# Redesigning a minibinder against KikA

The binder covers a largely helical patch of the bacterial protein KikA. Methionines and other nonpolar side chains form the middle of this surface, and loops rich in glycine and polar or acidic residues border it.

The KikA sequence is: MKKLLIPLIAAGSLLYLPASHAEDPCKVIMCMAGKLTGDSGGSECNSAEAAFFNIVKKNKHGFLPNHTKDARKAFLNECPDNGEGGSNQSMISQIISKYGKVRL

The 71-residue starting binder is: QESFWEIAFKIVKEAVDDDASEKDAKKLYNKLVKKMKKSGNKKKVEFMEMFFKIFIQYYKRELKKKEKKKQ

Structure prediction before any mutation:
């Protein structure tokens, strides 16, 4: 009786956590800031940079640069900010200014 | 030759493995900044000084991950 057709149930339980590829937003900020200064972070930063650029917003009319920028900024803001002093915000703003609307 | 960020991430890993205090992690980062002043790009050093708070937040998050898995 409870044996419903549940072909995709195993995948649905992942709603609790992001995909296993989720990168720490603090690491992404550090790696993207290095990119601003021309410092390759080596293999440690390859996946972090990919995580940033893989955030893309689109609709049926195509790529949405402003939505993409906002989504990328929201992701970087997930790094806990010490709040006062604004060091995270200055860095995030510089990253977003250069890379927030860039589609690879 | 390793980049600054490669060295910084290794410092975090070593500090987390040693259960270093936040104060000790700050000291290790400052040592890295001083070392890079002698051999690195001056603009990178200025960025590193701006990153201090983000580096500490990253260290705290990695330490918390270790505590959750140390069962």
């Amino acid at each position: 009786m409870k044996k419903l057709l549940i072909p995709l149930i195993a995948a649905g339980s992942l709603l609790y956590l992001p995909a296993s590829h989720a990168e720490d937003p603090c690491k992404v900020i550090m790696c993207m800031a290095g990119k601003l200064t021309g410092d390759s972070g080596g293999s440690e930063c390859n996946s972090a940079e990919a995580a940033f650029f893989n955030i893309v917003k689109k609709n049926k009319h195509g790529f949405l640069p402003n939505h993409t920028k906002d989504a990328r900024k929201a992701f970087l803001n997930e790094c806990p900010d010490n709040g006062e002093g604004g060091s995270n915000q200055s860095m995030i703003s510089q990253i977003i200014s250069k890379y927030g609307k860039v589609r690879l | 030759q390793e980049s600054f960020w490669e060295i910084a991430f290794k410092i975090v890993k070593e500090a987390v493995d040693d259960d270093a205090s936040e104060k000790d992690a700050k000291k290790l980062y400052n040592k890295l900044v001083k070392k890079m002043k002698k051999s690195g790009n001056k603009k990178k050093v200025e960025f590193m000084e701006m990153f201090f708070k983000i580096f500490i937040q990253y260290y705290k998050r990695e330490l918390k991950k270790k505590e959750k898995k140390k069962q």

The binder meets this patch with its first and third helices. Its Trp5, Phe9, Phe51, Ile54 and Tyr58 surround KikA's Met30, while its Phe47, Met50, Phe51 and Ile54 meet KikA's Met91. All structures and outcomes here come from computational prediction, and real binding may differ.

Each variant is built from, and compared with, the best design so far. Mutations always refer to the binder.

## K53E

K53E leaves predicted binding about the same. Lys53, on the third helix, rests against KikA's Asn82 and hydrogen bonds to the backbone of Glu84, whereas glutamate only grazes Ser87. The lysine's contacts appear dispensable, but the mutation is not kept.

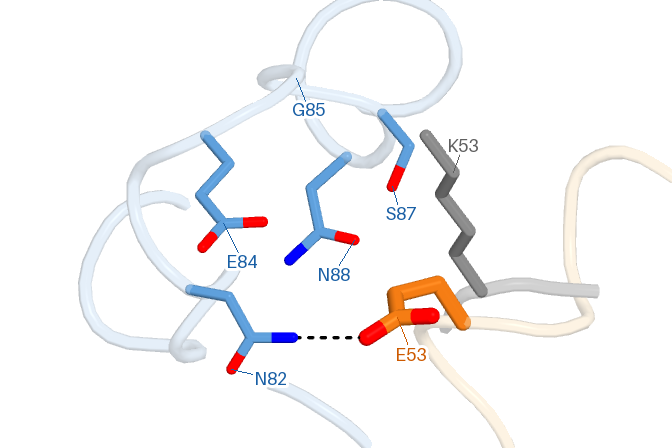
K53E is shown with the old side chain in gray, the new one in orange, and KikA residues, including Asn82, Glu84 and Ser87, in blue. Dashes in these pictures mark polar contacts in a single prediction; the text goes by what most predictions agree on, which may be fewer bonds.

## Y58R

Y58R is predicted to impair binding. Tyr58, on the third helix, lies against KikA's Asp24, Cys26, Lys27 and Met30. The arginine variant cannot be placed reliably, so its contacts are unknown. A charged group may be ill suited to the nonpolar part of this site.

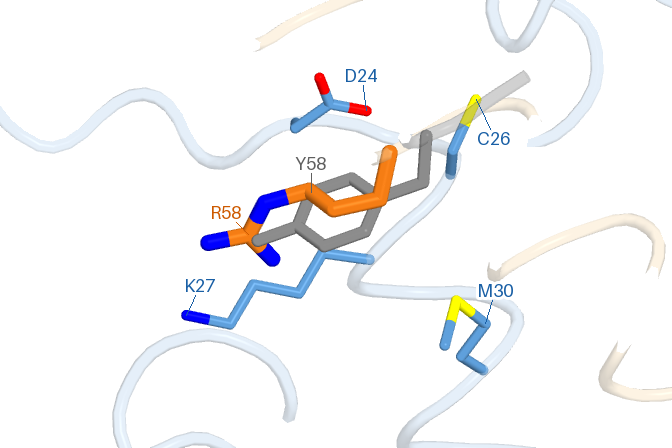
Y58R is shown near KikA's Asp24, Cys26, Lys27 and Met30, with the variant laid onto the earlier design's pose.

## Q57Y

Q57Y is disfavored by the calculation. Gln57, on the third helix, touches KikA's Pro80 and hydrogen bonds to Asn82. With tyrosine, the binder's placement becomes uncertain. The rigid ring may fit this loop less readily than a flexible amide does.

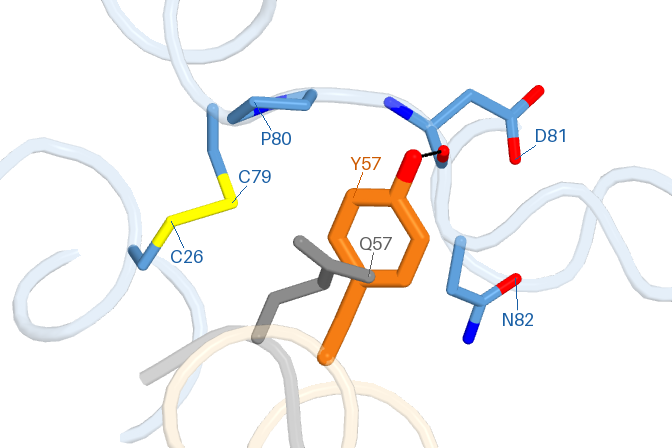
Q57Y is shown beside KikA's Cys79, Pro80, Asp81 and Asn82.

## K65R

K65R makes no appreciable difference to predicted binding. Both side chains form a salt bridge from the third helix to KikA's Asp24, so either positive group seems to serve. The starting design remains the best so far.

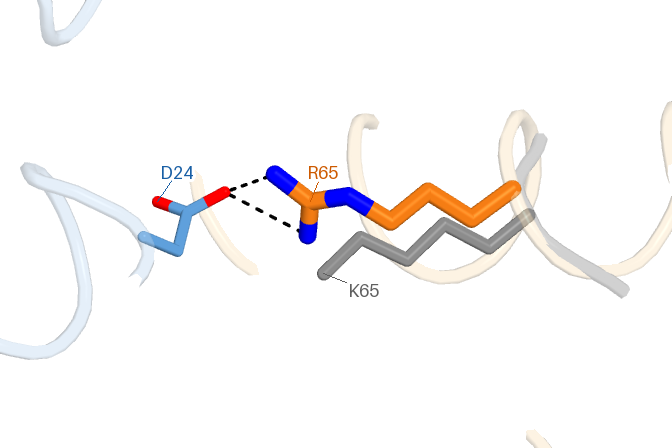
K65R is shown with KikA's Asp24.

## F51M and Y58I

Together, F51M and Y58I are predicted to bind about as well as the starting design. Met51 preserves the phenylalanine's contacts with KikA's Ile29, Met30, Ala33 and Met91. Ile58 still meets Cys26, Lys27 and Met30, though not Asp24. In this pairing, neither position needs an aromatic ring, perhaps because both replacements remain nonpolar. Neither is kept.

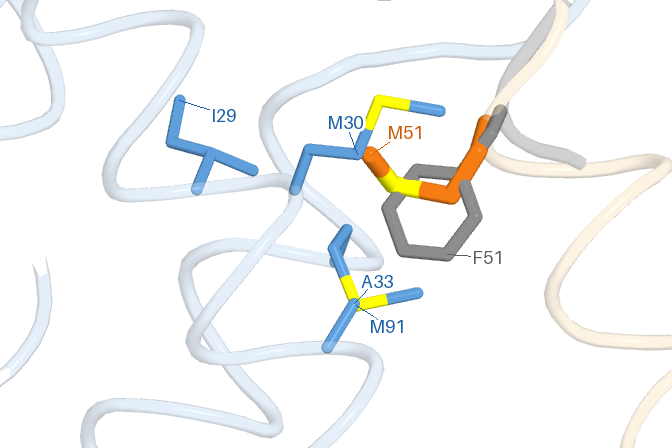
F51M is shown among KikA's Ile29, Met30, Ala33 and Met91.

## E6D and K53H

The calculation is indifferent to E6D combined with K53H. On the first helix, Glu6 touches KikA's Gly41 and Gly42, while the shorter aspartate reaches only Gly42. His53 gives up the lysine's contacts and just brushes Ser87. These peripheral interactions seem to contribute little, and the design stays unchanged.

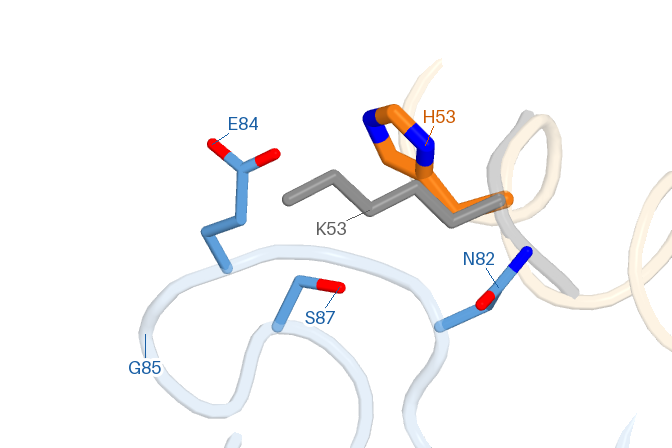
K53H is shown near KikA's Asn82, Glu84, Gly85 and Ser87.

## F51L

F51L is predicted to improve binding. Leucine retains contact with KikA's Ala33 and Met91 but loses the ring's contacts with Ile29 and Met30, and the binder's neighboring Phe47 now reaches Ala33. A compact nonpolar side chain may let the third helix settle more comfortably. This variant becomes the best design so far.

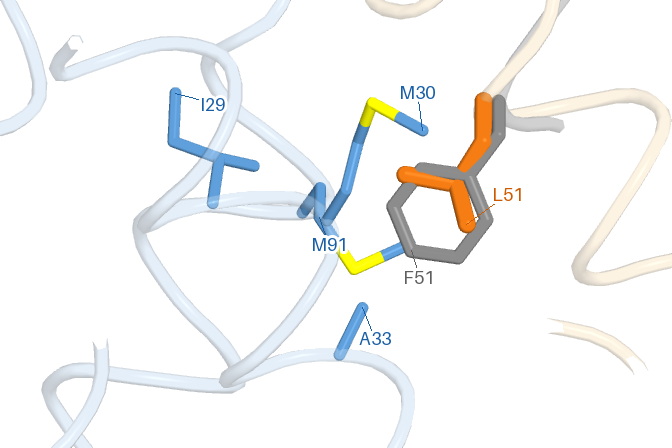
F51L is shown among KikA's Ile29, Met30, Ala33 and Met91.

## Q1G

Q1G has essentially no effect on predicted binding. Neither residue at the binder's N-terminus makes a lasting contact with KikA, which probably explains the result. Gln1 stays.

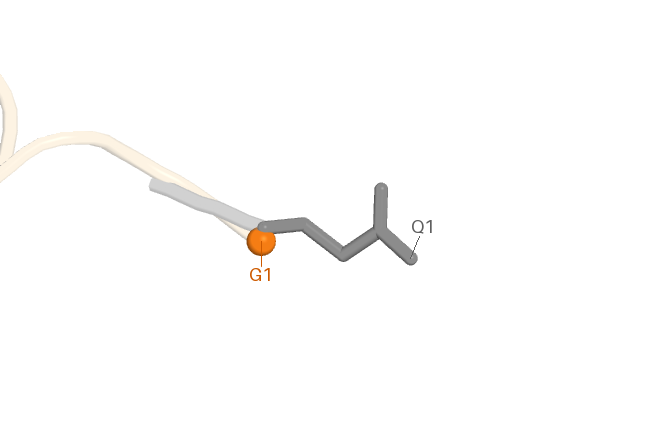
Q1G is shown with no KikA residue close enough to be drawn.

## K53A

With K53A, predicted binding is again about level. In the current model, Lys53 forms a salt bridge with KikA's Asp81, touches Gly83 and Ser87, and hydrogen bonds to the backbone of Gly86. Alanine merely skims Asn82 and is not adopted. The lysine's partners shift between models, a hint that even its salt bridge is no firm anchor.

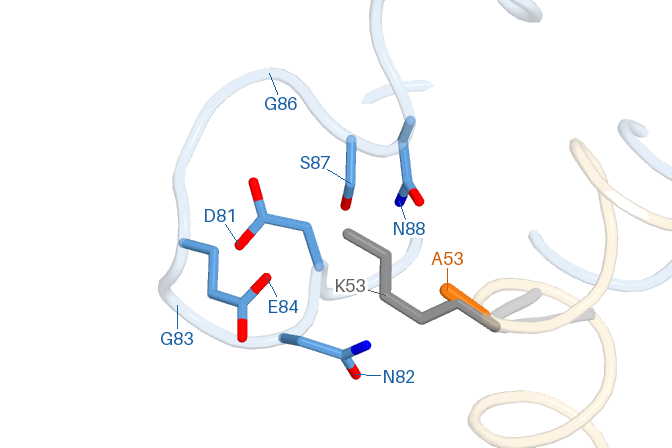
K53A is shown beside the KikA loop containing Asp81, Asn82, Gly86 and Ser87.

## W5L

W5L is a far better predicted binder. Trp5, on the first helix, hydrogen bonds to the backbone of KikA's Met30 and lies against Met30, Gly34, Asp39 and Gly41. Leucine gives up the hydrogen bond and touches Met30, Ser40 and Gly41, while the binder's Phe47 trades contact with Leu36 for Asp39.

The contacts alone do not explain so large a gain. One possibility is that the bulky indole crowds the glycine-rich loop, whereas leucine covers Met30 in less space. W5L joins F51L in the best design so far.

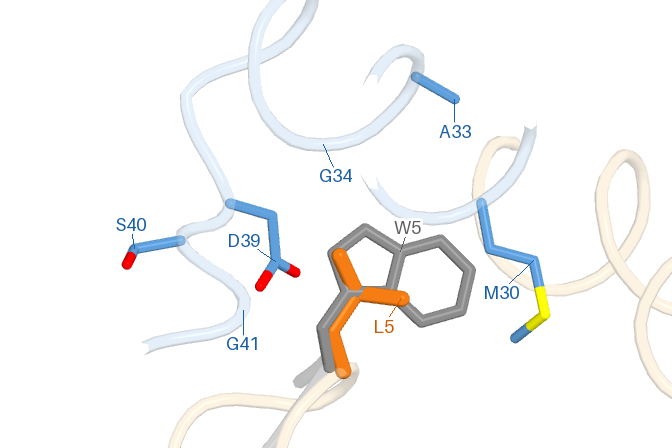
W5L is shown near KikA's Met30, Gly34, Asp39, Ser40 and Gly41.

## M50L

M50L is neutral in the calculation. Methionine and leucine both rest against KikA's Met91 from the third helix, suggesting that either supplies enough nonpolar surface. Met50 stays.

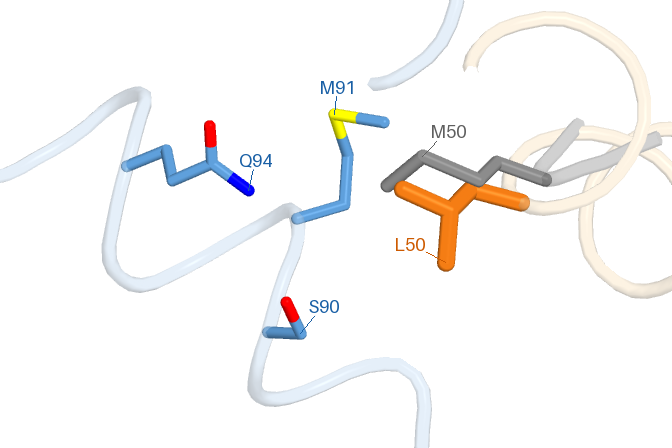
M50L is shown beside KikA's Ser90, Met91 and Gln94.

## K26E and K53N

The pair K26E and K53N is favored by the calculation. Binder position 26, on the second helix, has no persistent contact with KikA before or after. Lys53, here contacting KikA's Glu84, gives way to an asparagine that touches Asn82 and hydrogen bonds to Ser87, Asn88 and the backbone of Pro80.

A short amide can both donate and accept hydrogen bonds, and may fit this loop in a way that glutamate, histidine and alanine do not. Neither mutation is tested alone, however, so the gain belongs to the pair. Both are carried forward.

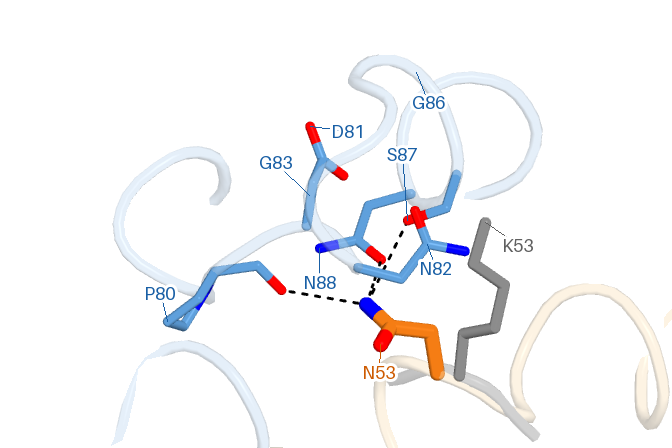
K53N is shown among KikA's Pro80, Asn82, Ser87 and Asn88.

## S3P

S3P neither improves nor impairs predicted binding. Ser3, just before the first helix, touches KikA's Asp39 and hydrogen bonds to the backbone of Ser40. Proline simply leans on Ser40, but the backbone of the binder's Phe4 and Leu5 gains hydrogen bonds to Asp39, which may compensate. Ser3 is retained.

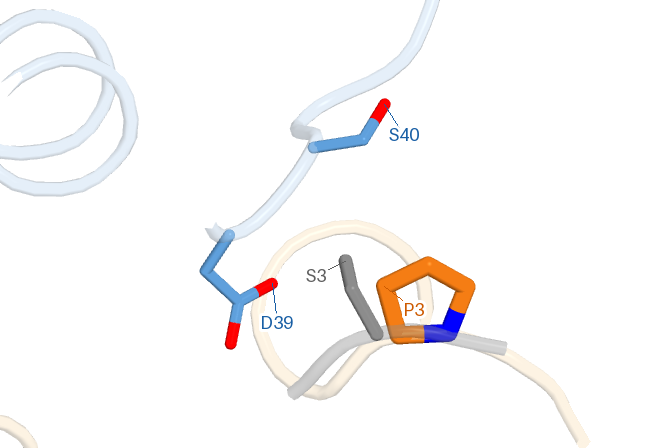
S3P is shown with KikA's Asp39 and Ser40.

## S3D and F9I

The variant with S3D and F9I is predicted to bind worse. Asp3 hydrogen bonds to KikA's Ser40 and Gly41 but brings a negative charge close to Asp39. On the first helix, Phe9 spans KikA's Lys27, Met30, Cys31, Glu44 and Cys45, whereas isoleucine reaches only Glu44. Charge repulsion, lost packing or both could be responsible.

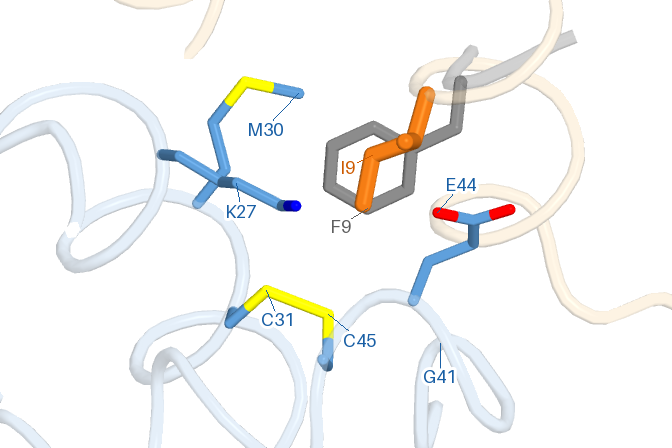
F9I is shown near KikA's Lys27, Met30, Cys31, Glu44 and Cys45.

## E6Y and M50H

E6Y with M50H gives a poorer predicted binder. Tyr6 loses the glutamate's contact with KikA's Gly41 and finds no stable partner. His50 replaces the methionine's packing against Met91 with only glancing contact at Ser90, Met91 and Gln94. A polar ring may cover Met91 less well than methionine or leucine, although the two mutations' effects cannot be separated.

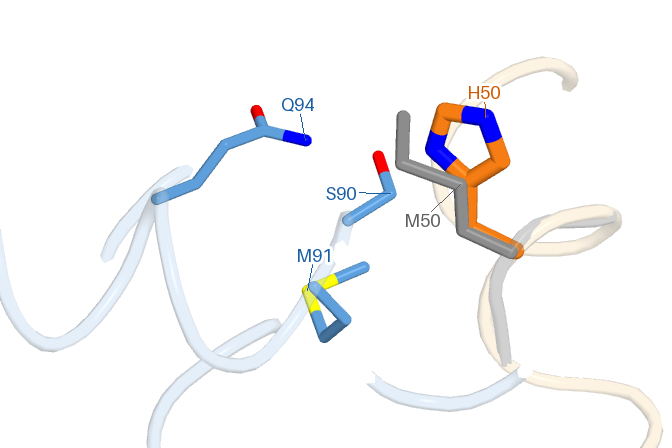
M50H is shown beside KikA's Ser90, Met91 and Gln94.

## M50L with K26E and K53N present

In this newer background, M50L again leaves predicted binding much as it is. Leucine preserves the contact with KikA's Met91, supporting the idea that the two nonpolar residues are interchangeable here. It is not adopted.

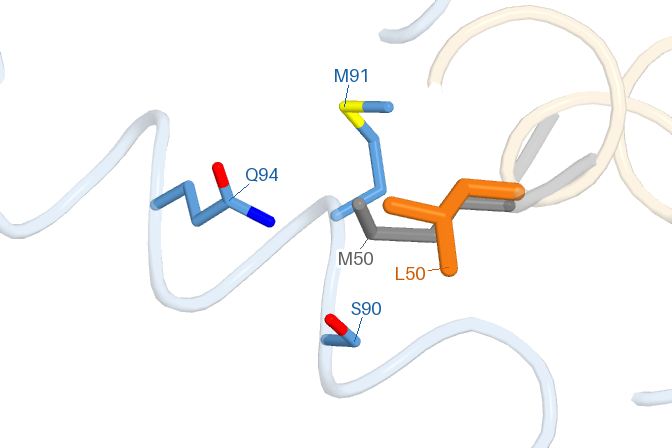
M50L is shown again with KikA's Ser90, Met91 and Gln94.

## S3T

The calculation rates S3T about equal to the best design so far. Threonine also carries a hydroxyl, and it preserves both the contact with KikA's Asp39 and the hydrogen bond to the Ser40 backbone. Its added contact with Ser40 brings no evident benefit, so serine stays.

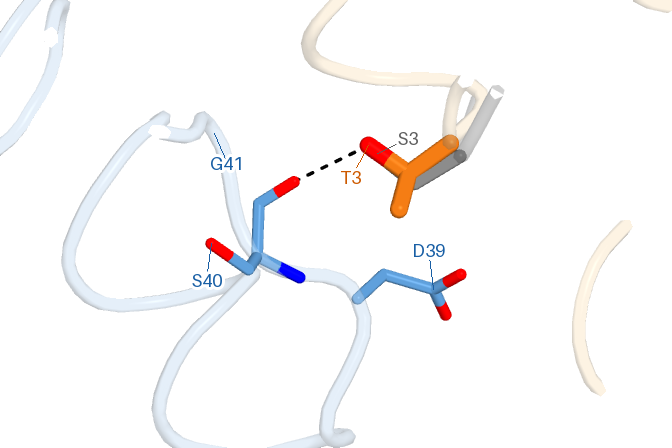
S3T is shown near KikA's Asp39, Ser40 and Gly41.

## L51R

L51R is predicted to impair binding severely. In the current model, Leu51 sits against KikA's Met30, Ala33 and Met91. Arginine loses Met91, hydrogen bonds to the backbone of Met30 and forms a salt bridge with Asp39, while the binder's Lys44 loses its own bridge to that aspartate. The new polar bonds probably cannot repay the cost of placing a charge in a nonpolar site that accepts phenylalanine, methionine and leucine.

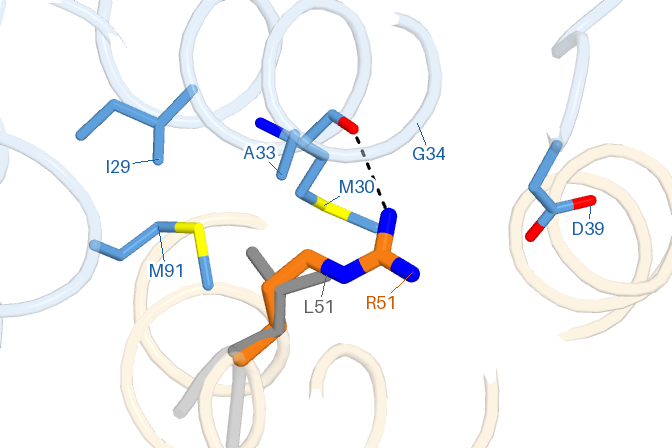
L51R is shown among KikA's Met30, Ala33, Asp39 and Met91.

## F9R and I54W

The combination of F9R and I54W is strongly disfavored by the calculation. It removes the broad contact of Phe9 and replaces Ile54, which nestles from the third helix among KikA's Cys26, Ile29, Cys79, Asn88 and Met91. No dependable binding arrangement emerges. Charge at position 9 or excess bulk at position 54 could disrupt the interface, but neither is tested alone.

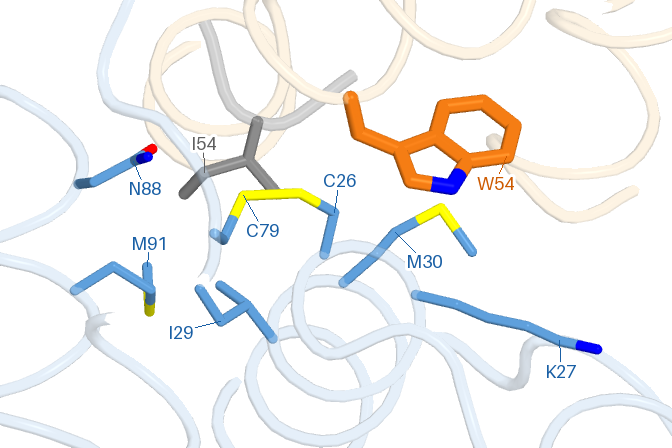
I54W is shown among KikA's Cys26, Ile29, Cys79, Asn88 and Met91.

## The final design

The best design overall carries W5L, K26E, F51L and K53N. It is predicted to bind far better than the starting design, and its interface is modelled with confidence.

Its sequence is: QESFLEIAFKIVKEAVDDDASEKDAEKLYNKLVKKMKKSGNKKKVEFMEMLFNIFIQYYKRELKKKEKKKQ

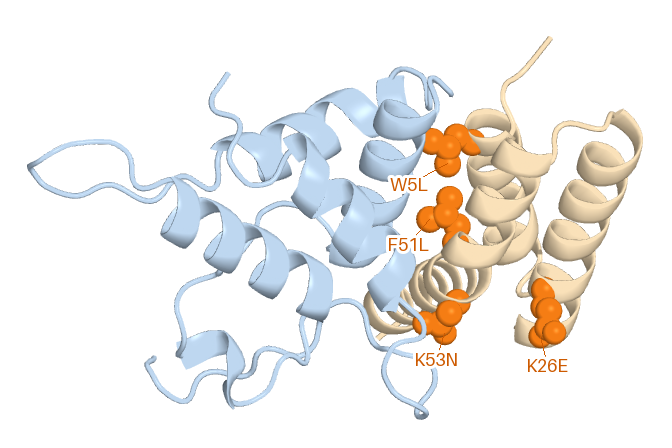
The final complex is shown with KikA in pale blue, the binder in pale orange, and side chains that differ from the start as orange spheres.

## What KikA wants from a binder

The predictions favor a nonpolar core of modest-sized side chains around KikA's Met30, Ala33 and Met91. Leucine is preferred to the original aromatic residues at binder positions 5 and 51. Phe9 and Ile54 contact broad stretches of the target and are best retained, although the evidence comes only from paired mutations. Phe47, never varied, helps cover Met91 alongside methionine or leucine at position 50. Position 58 suits tyrosine and tolerates isoleucine, at least together with F51M.

At the rim, the predictions favor asparagine at position 53, tested together with K26E, and glutamine over tyrosine at position 57. Position 3 accepts serine, threonine or proline. In the final model, the binder's Lys13, Lys44 and Arg61 form salt bridges with KikA's Glu44, Asp39 and Asp24, respectively, though their value is untested.

The clearest thing to avoid is charge in the nonpolar core, as with arginine at position 51 or 58. Tryptophan at position 54, histidine at 50, tyrosine at 6 and aspartate at 3 are also suspect, each having appeared in a disfavored pair. On this surface, the calculation appears to reward well-fitted nonpolar side chains more than added bulk or an extra salt bridge.